A nanobody against a Verrucomicrobiota HMA domain-containing protein

The site on this HMA domain-containing protein, from a Verrucomicrobiota bacterium, posed a problem of mixed chemistry. A helix and nearby loops placed oily, polar and charged groups close together, and a binder covering such a surface has to compensate for the water it strips from the polar ones.

The target sequence: MKRTLFSIAVLLAFALAGCRREDVRTLTLELPGISPQETNKISAALSPYSGVKKDSFRWDFARGTLTLAYDSMQIAGANIRMAIEETGVRVVWPKKTEKRAGH

The starting nanobody: QVQLQESGGGLVQAGGSLRLSCAASGSVSSIEIAGWYRQAPGKLRELVAAISNKGRTLYADSVKGRFTISRDNAKNTVYLQMNSLKAEDTAVYYCNALIREGGGNKDYWGQGTQVTVSS

Co-folded model of the target and the binder:
Amino acid sequence: MKRTLFSIAVLLAFALAGCRREDVRTLTLELPGISPQETNKISAALSPYSGVKKDSFRWDFARGTLTLAYDSMQIAGANIRMAIEETGVRVVWPKKTEKRAGH
Amino acid sequence: QVQLQESGGGLVQAGGSLRLSCAASGSVSSIEIAGWYRQAPGKLRELVAAISNKGRTLYADSVKGRFTISRDNAKNTVYLQMNSLKAEDTAVYYCNALIREGGGNKDYWGQGTQVTVSS
């Protein structure tokens, strides 16, 4: 499509706007007991966040996980987690208890 | 279109307190989620605290019970009250806000403010 060669104009715009770049990261969230019926609720909650790559969603209902890509220059992972939690879906952040084994 | 301005950092003795402020200015319709991150020399940036537009909060385990995040929606300002400060809290603290704009939401970062805790 049109993403083939915007190199000159896009680079100049980023230089003028303070070097606006992507920093794409992958996030895997544990959503215990998540069902296929709840995927639309989560997708709708994340739709306002243009930094979330909605085409990247990978659901694993057997493990109860969602894996997604996001641009950390547009949204932080904590914001994604909170947005999902605001729908009422429980999100488990991996391994705090293992990192704090004596607790 | 939006700028985040942090303030309130500085040098403080262990056991002391600081209050960080982050004011959003410009074309702000609403702050959807805001937070504080910190980065110490030689370490990765880490979450400290986050707060949603409905008041839900999230804290890193290392600061729970000592730090409090809050927000004033009328002033588009987010606060971090830092009590019982420890040497390991020494870092540059960055404000982050996901701000609703006409074309969608955008994630903004402040320039950072230095917090130094002396023993």
């Amino acid at each position: 499509m049109k993403r083939t060669l915007f190199s000159i104009a896009v680079l100049l715009a980023f230089a003028l706007a303070g070097c606006r770049r992507e920093d794409v990261r992958t996030l895997t969230l544990e959503l215990p007991g998540i069902s296929p019926q709840e995927t639309n609720k989560i997708s709708a909650a994340l739709s306002p966040y243009s930094g979330v790559k909605k085409d990247s969603f990978r659901w694993d209902f057997a493990r109860g996980t969602l894996t997604l890509a996001y641009d950390s220059m547009q949204i932080a992972g904590a914001n994604i987690r909170m947005a999902i939690e605001e729908t009422g879906v429980r999100v488990v952040w991996p391994k705090k208890t293992e990192k704090r084994a004596g607790h | 279109q939006v700028q985040l301005q942090e303030s309130g950092g500085g040098l403080v003795q262990a056991g002391g307190s600081l209050r960080l402020s982050c004011a959003a200015s410009g074309s702000v319709s609403s702050i959807e989620i805001a937070g504080w991150y910190r980065q110490a020399p030689g370490k990765l940036r880490e979450l400290v605290a986050a707060i949603s537009n409905k008041g839900r909060t999230l804290y890193a385990d290392s600061v729970k019970g000592r730090f409090t995040i809050s927000r004033d929606n009328a002033k588009n300002t987010v606060y971090l009250q830092m009590n019982s400060l420890k040497a390991e809290d020494t870092a540059v603290y960055y404000c982050n806000a996901l701000i609703r704009e006409g074309g969608g939401n955008k994630d903004y970062w402040g320039q950072g403010t230095q917090v130094t805790v002396s023993s």

Residues are numbered sequentially along each chain, not by an antibody scheme. All structures and binding effects here are a prediction model's plausible guesses, and none was measured.

The first step, I51N+L98H in the binder's CDR2 and CDR3, gave a predicted loss against the starting design. The model could place neither nanobody reliably on the target, so contacts could not explain the difference.

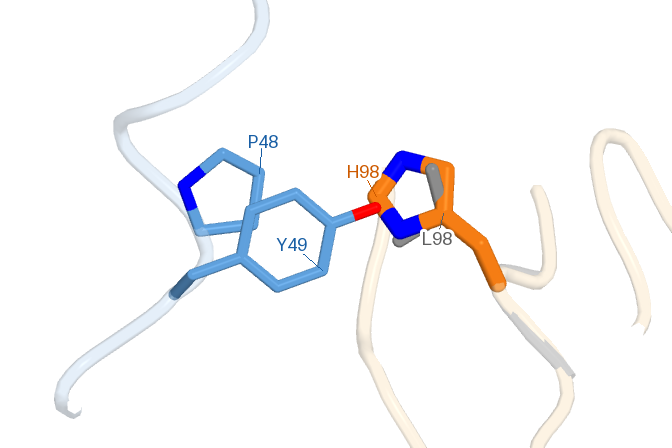
L98H near target P48 and Y49, with the old binder laid onto the new pose, the old side chain gray, the new one orange and target residues blue. Only one of the repeated predictions is pictured each time, with dashes for its possible hydrogen bonds; only those that persist from model to model count as bonds in the text.

L98N alone also made the starting design less likely to bind, by the model. A small amide replaced the hydrophobic leucine, and the docking remained uncertain.

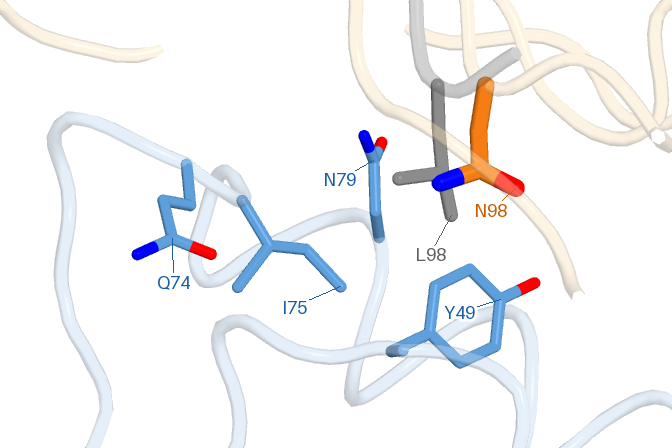
L98N with target Y49, Q74, I75 and N79.

With L98G, the modelled interaction got weaker. Removing the side chain altogether brought no dependable pose either.

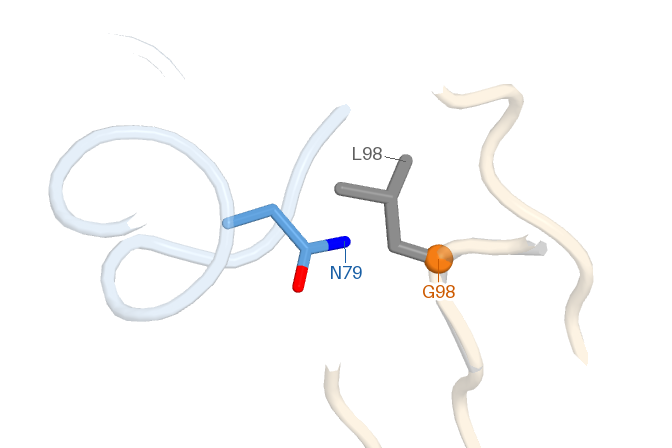
L98G near target N79, with the old binder laid onto the new pose.

R56N+K106T was expected to be a weaker binder than the start. It removed a positive charge from each of CDR2 and CDR3, but there was still no settled interface to interpret.

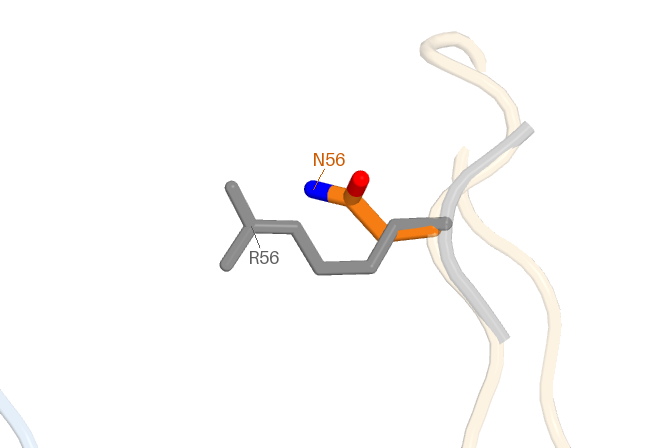
R56N, with the old binder laid onto the new pose and no target residue near enough to draw.

R56E+D107N brought a predicted loss. Reversing a charge in CDR2 and neutralizing one in CDR3 left the placement unresolved, and the start remained the best design so far.

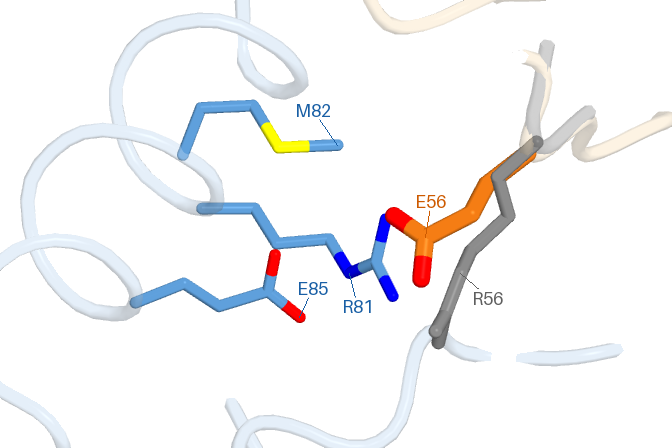
R56E near target R81, M82 and E85, with the old binder laid onto the new pose.

D107M produced a large predicted gain. The nanobody now took a well-defined pose, with its M107 lying against the target loop of M73, Q74, I75 and A76. A flexible, nonpolar side chain probably suited this largely hydrophobic stretch better than aspartate, which is costly to bury. Polar asparagine had brought no such gain, though it came with another replacement. D107M was carried forward.

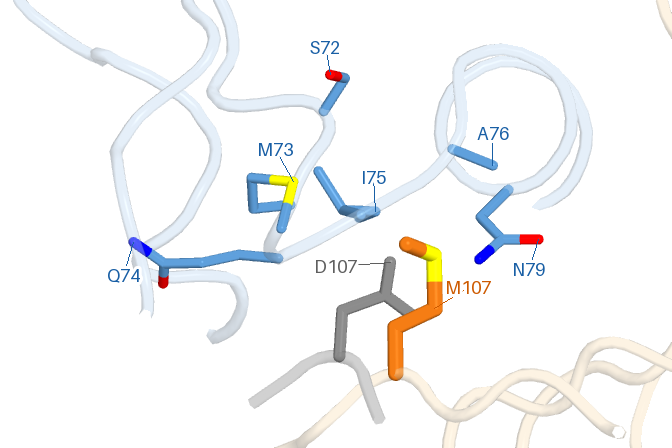
D107M with target S72, M73, Q74, I75, A76 and N79.

On that background, A50Y+L98Y made the modelled interaction much weaker. Binder A50, in CDR2, had only grazed target M82, while binder L98 had rested against target Y49 and I75. With both tyrosines, the pose became unreliable. Crowding was a plausible cause, but neither ring could be blamed separately.

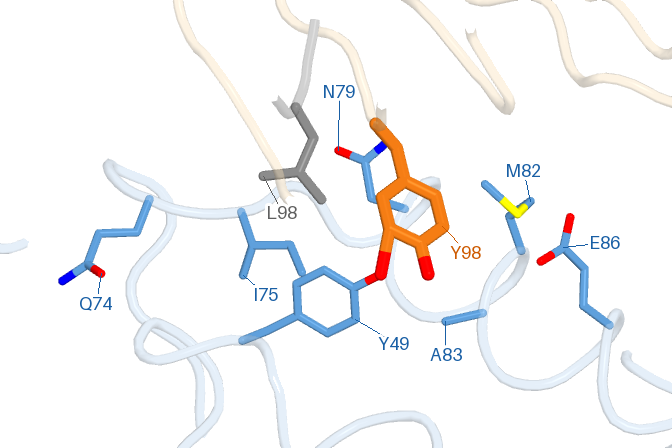
L98Y with target Y49, Q74, I75, N79, M82, A83 and E86.

L98N, now in the presence of M107, gave a predicted loss. The asparagine stayed against target Y49 and hydrogen-bonded to target N79 and the Q74 backbone. However, the contact with target I75 disappeared, as did that between binder S52 and target M82. The new bonds apparently did not repay the lost packing.

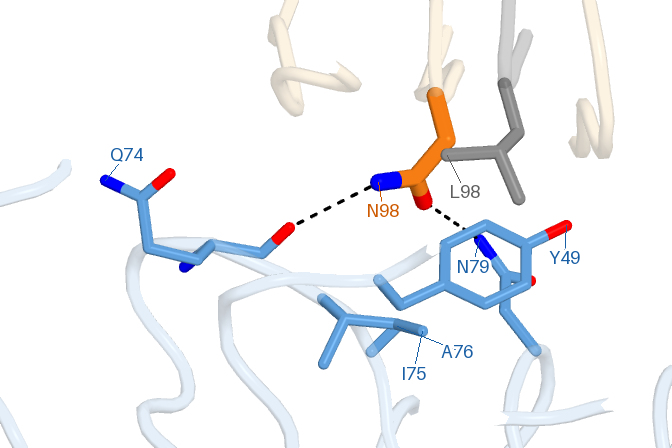
L98N with target Y49, Q74, I75, A76 and N79.

N96H+L98K left the nanobody far less likely to bind, by the model. Binder N96 had been at the edge of contact with target N79, and L98 had met target Y49 and I75. Afterwards no trustworthy pose remained. A charge beside those hydrophobic groups may have been costly, though the histidine could also have contributed.

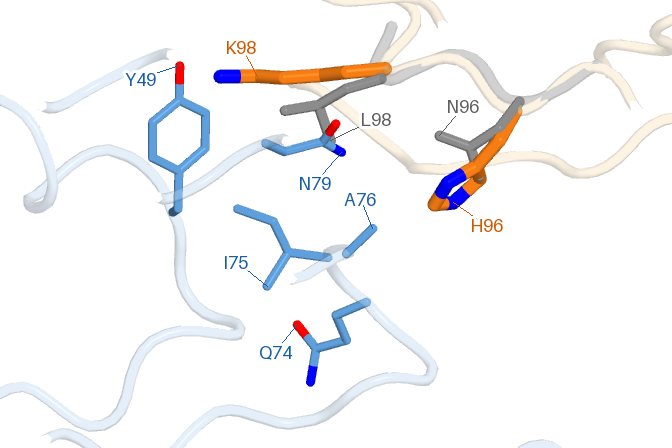
N96H+L98K near target Y49, Q74, I75, A76 and N79, with the variant laid onto the earlier design's pose.

I33T+A50H caused a large predicted loss. Binder I33, in CDR1, had leaned on N79 and M82 of the target helix, with A50 close to the same methionine. The model could no longer place the binder with confidence, perhaps because both replacements brought polar groups toward a nonpolar side chain.

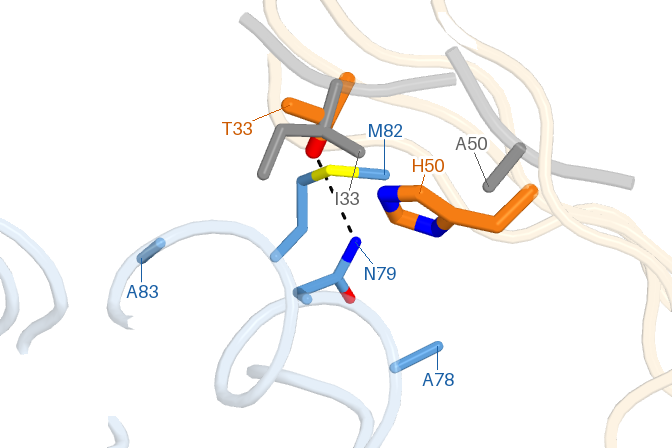
I33T+A50H with target A78, N79, M82 and A83.

With L58R+L98N, the modelled interaction got stronger. Binder L58, in CDR2, had contacted only target W93. Arginine kept that contact, reached target M82 and formed a salt bridge with target E85, using both its long stem and its charged tip. Binder N98 made the same hydrogen bonds as before, and A50 took over from S52 against target M82. Since L98N alone had been a loss on this background, the gain pointed to L58R. Both replacements entered the best design so far.

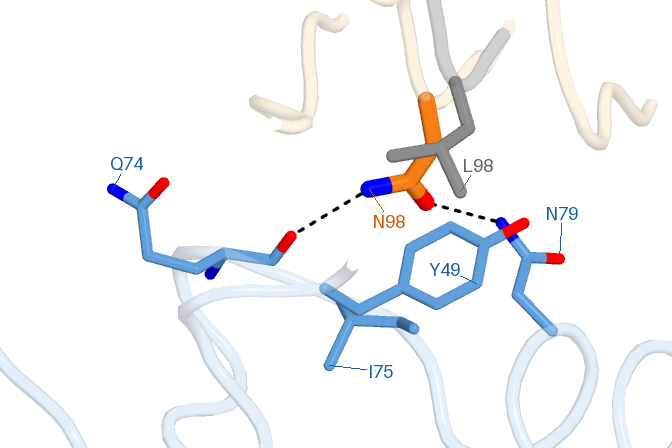
L98N with target Y49, Q74, I75 and N79.

S52I+N105Y was expected to be a weaker binder. In CDR2, isoleucine touched target M82 and E86 but gave up serine's hydrogen bond to E86. In CDR3, tyrosine lay against target P48 and Y49, and a backbone hydrogen bond to target S50 gave way to one with P48. Binder I33, K54 and R56 also lost contacts with target A83, E86 and M82, respectively, suggesting that the added bulk disturbed the fit along the helix.

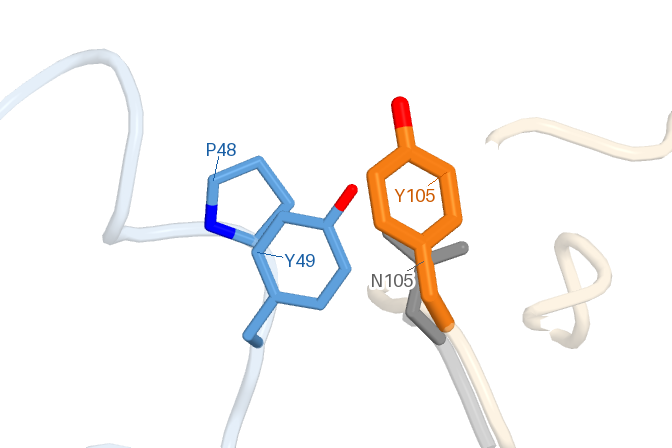
N105Y with target P48 and Y49.

A50M+K106R left predicted binding essentially unchanged. Binder M50 extended from target M82 to A78, N79 and W93, and binder S52 regained target M82. However, binder R106 sat near the like-charged target R20, whereas lysine had merely brushed Q74, and binder R56 lost a salt bridge to target E86. These effects may have cancelled, and neither replacement was kept.

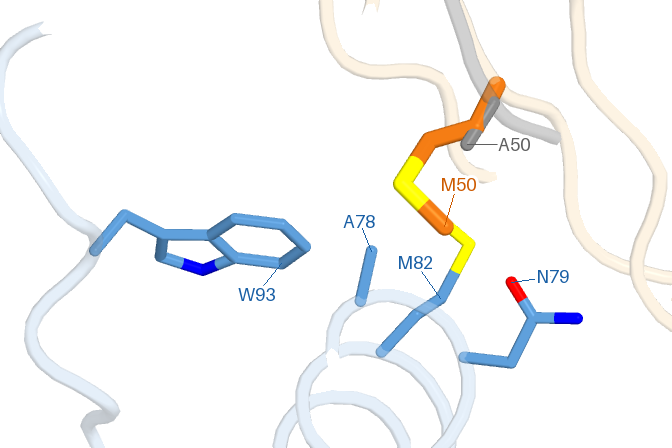
A50M with target A78, N79, M82 and W93.

K54R+N105A yielded a predicted gain. Binder R54 lay against target E86, as lysine had. Binder A105 retained the contact with target Y49 and now paired its backbone with those of target P48 and S50. Binder M107 let go of target A76 but gained backbone hydrogen bonding to Q74, and binder I33 reached target Y49. The smaller alanine may have let CDR3 settle closer, although the two replacements were never separated. Both were carried forward.

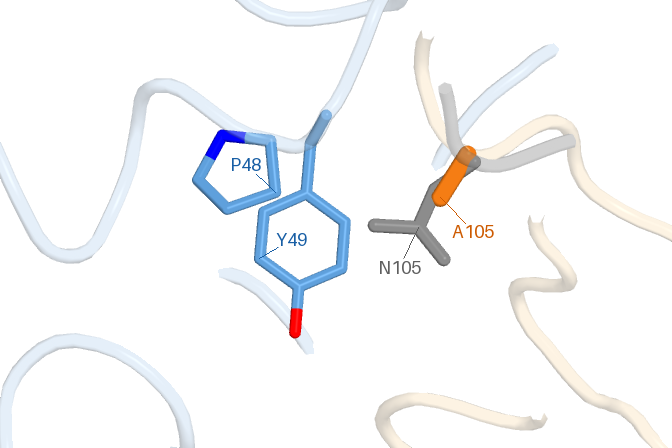
N105A with target P48 and Y49.

After R58S+N98Q, the modelled interaction was far weaker. Serine retained target W93 but lost M82 and the E85 salt bridge. Glutamine hydrogen-bonded to target Y49 instead of Q74 and N79. The nanobody shifted, bringing its framework Y37 and L44 onto target A76 and D23, while its E32 and I33 left target Y49 and I33 also left N79. The framework contacts seemed a poor substitute.

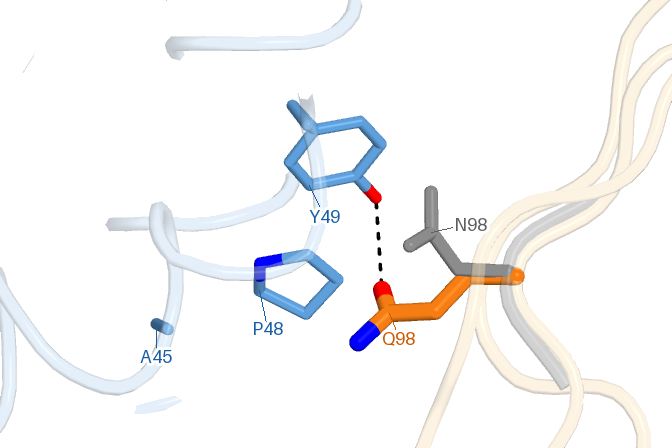
N98Q near target A45, P48 and Y49, with the old binder laid onto the new pose.

T57F+R58Y was less likely to bind, by the model. Binder T57 had skimmed target M82, and phenylalanine found no lasting partner. Tyrosine met target A78 in place of M82, W93 and E85. As the pose moved, binder R54 gained a backbone hydrogen bond to target E86 and binder M107 lost one to Q74. Losing the arginine's contacts was again a plausible cause.

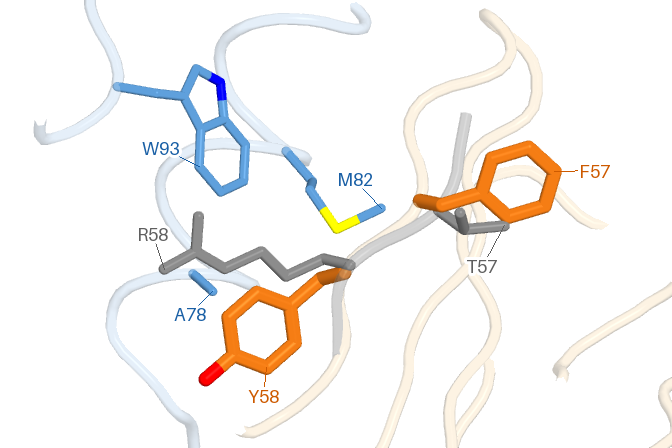
T57F+R58Y near target A78, M82 and W93, with the old binder laid onto the new pose.

The best design overall carried K54R+L58R+L98N+N105A+D107M. It had a confidently modelled interface and was expected to be a much stronger binder than the start.

Its sequence: QVQLQESGGGLVQAGGSLRLSCAASGSVSSIEIAGWYRQAPGKLRELVAAISNRGRTRYADSVKGRFTISRDNAKNTVYLQMNSLKAEDTAVYYCNANIREGGGAKMYWGQGTQVTVSS

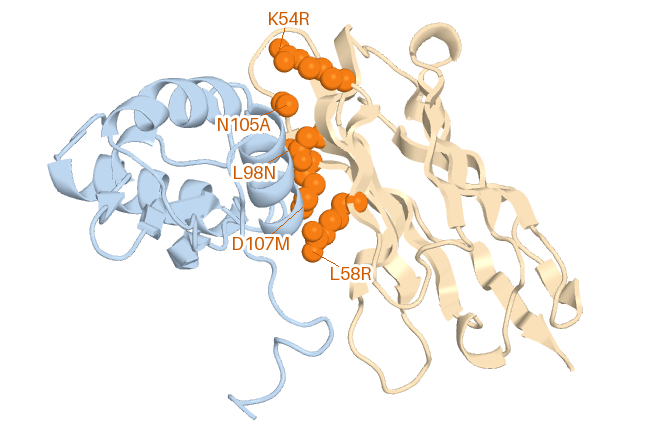
The whole final complex, with the target pale blue, the binder pale orange and side chains that differ from the start as orange spheres.

The predictions favored a binder that held both the target's loops and its helix. The clearest preferences were for a flexible hydrophobic methionine at binder position 107, against target M73 to I75, and an arginine at 58, spanning target M82, W93 and E85. With less direct support, they favored a small residue at 105 whose backbone could meet target P48 and S50, and a hydrophobic one at 33 between target Y49 and the helix. Binder S52, R54 and R56 supplied polar and positive partners for the acidic target E85 and E86. Binder N96 and N98 hydrogen-bonded to target N79, although asparagine at 98 was never shown to improve on leucine.

The predictions disfavored aspartate at binder position 107. They also went against designs with rings at 50, tyrosine or lysine at 98, isoleucine at 52 or the loss of R58, though each of those changes was tried only alongside another replacement.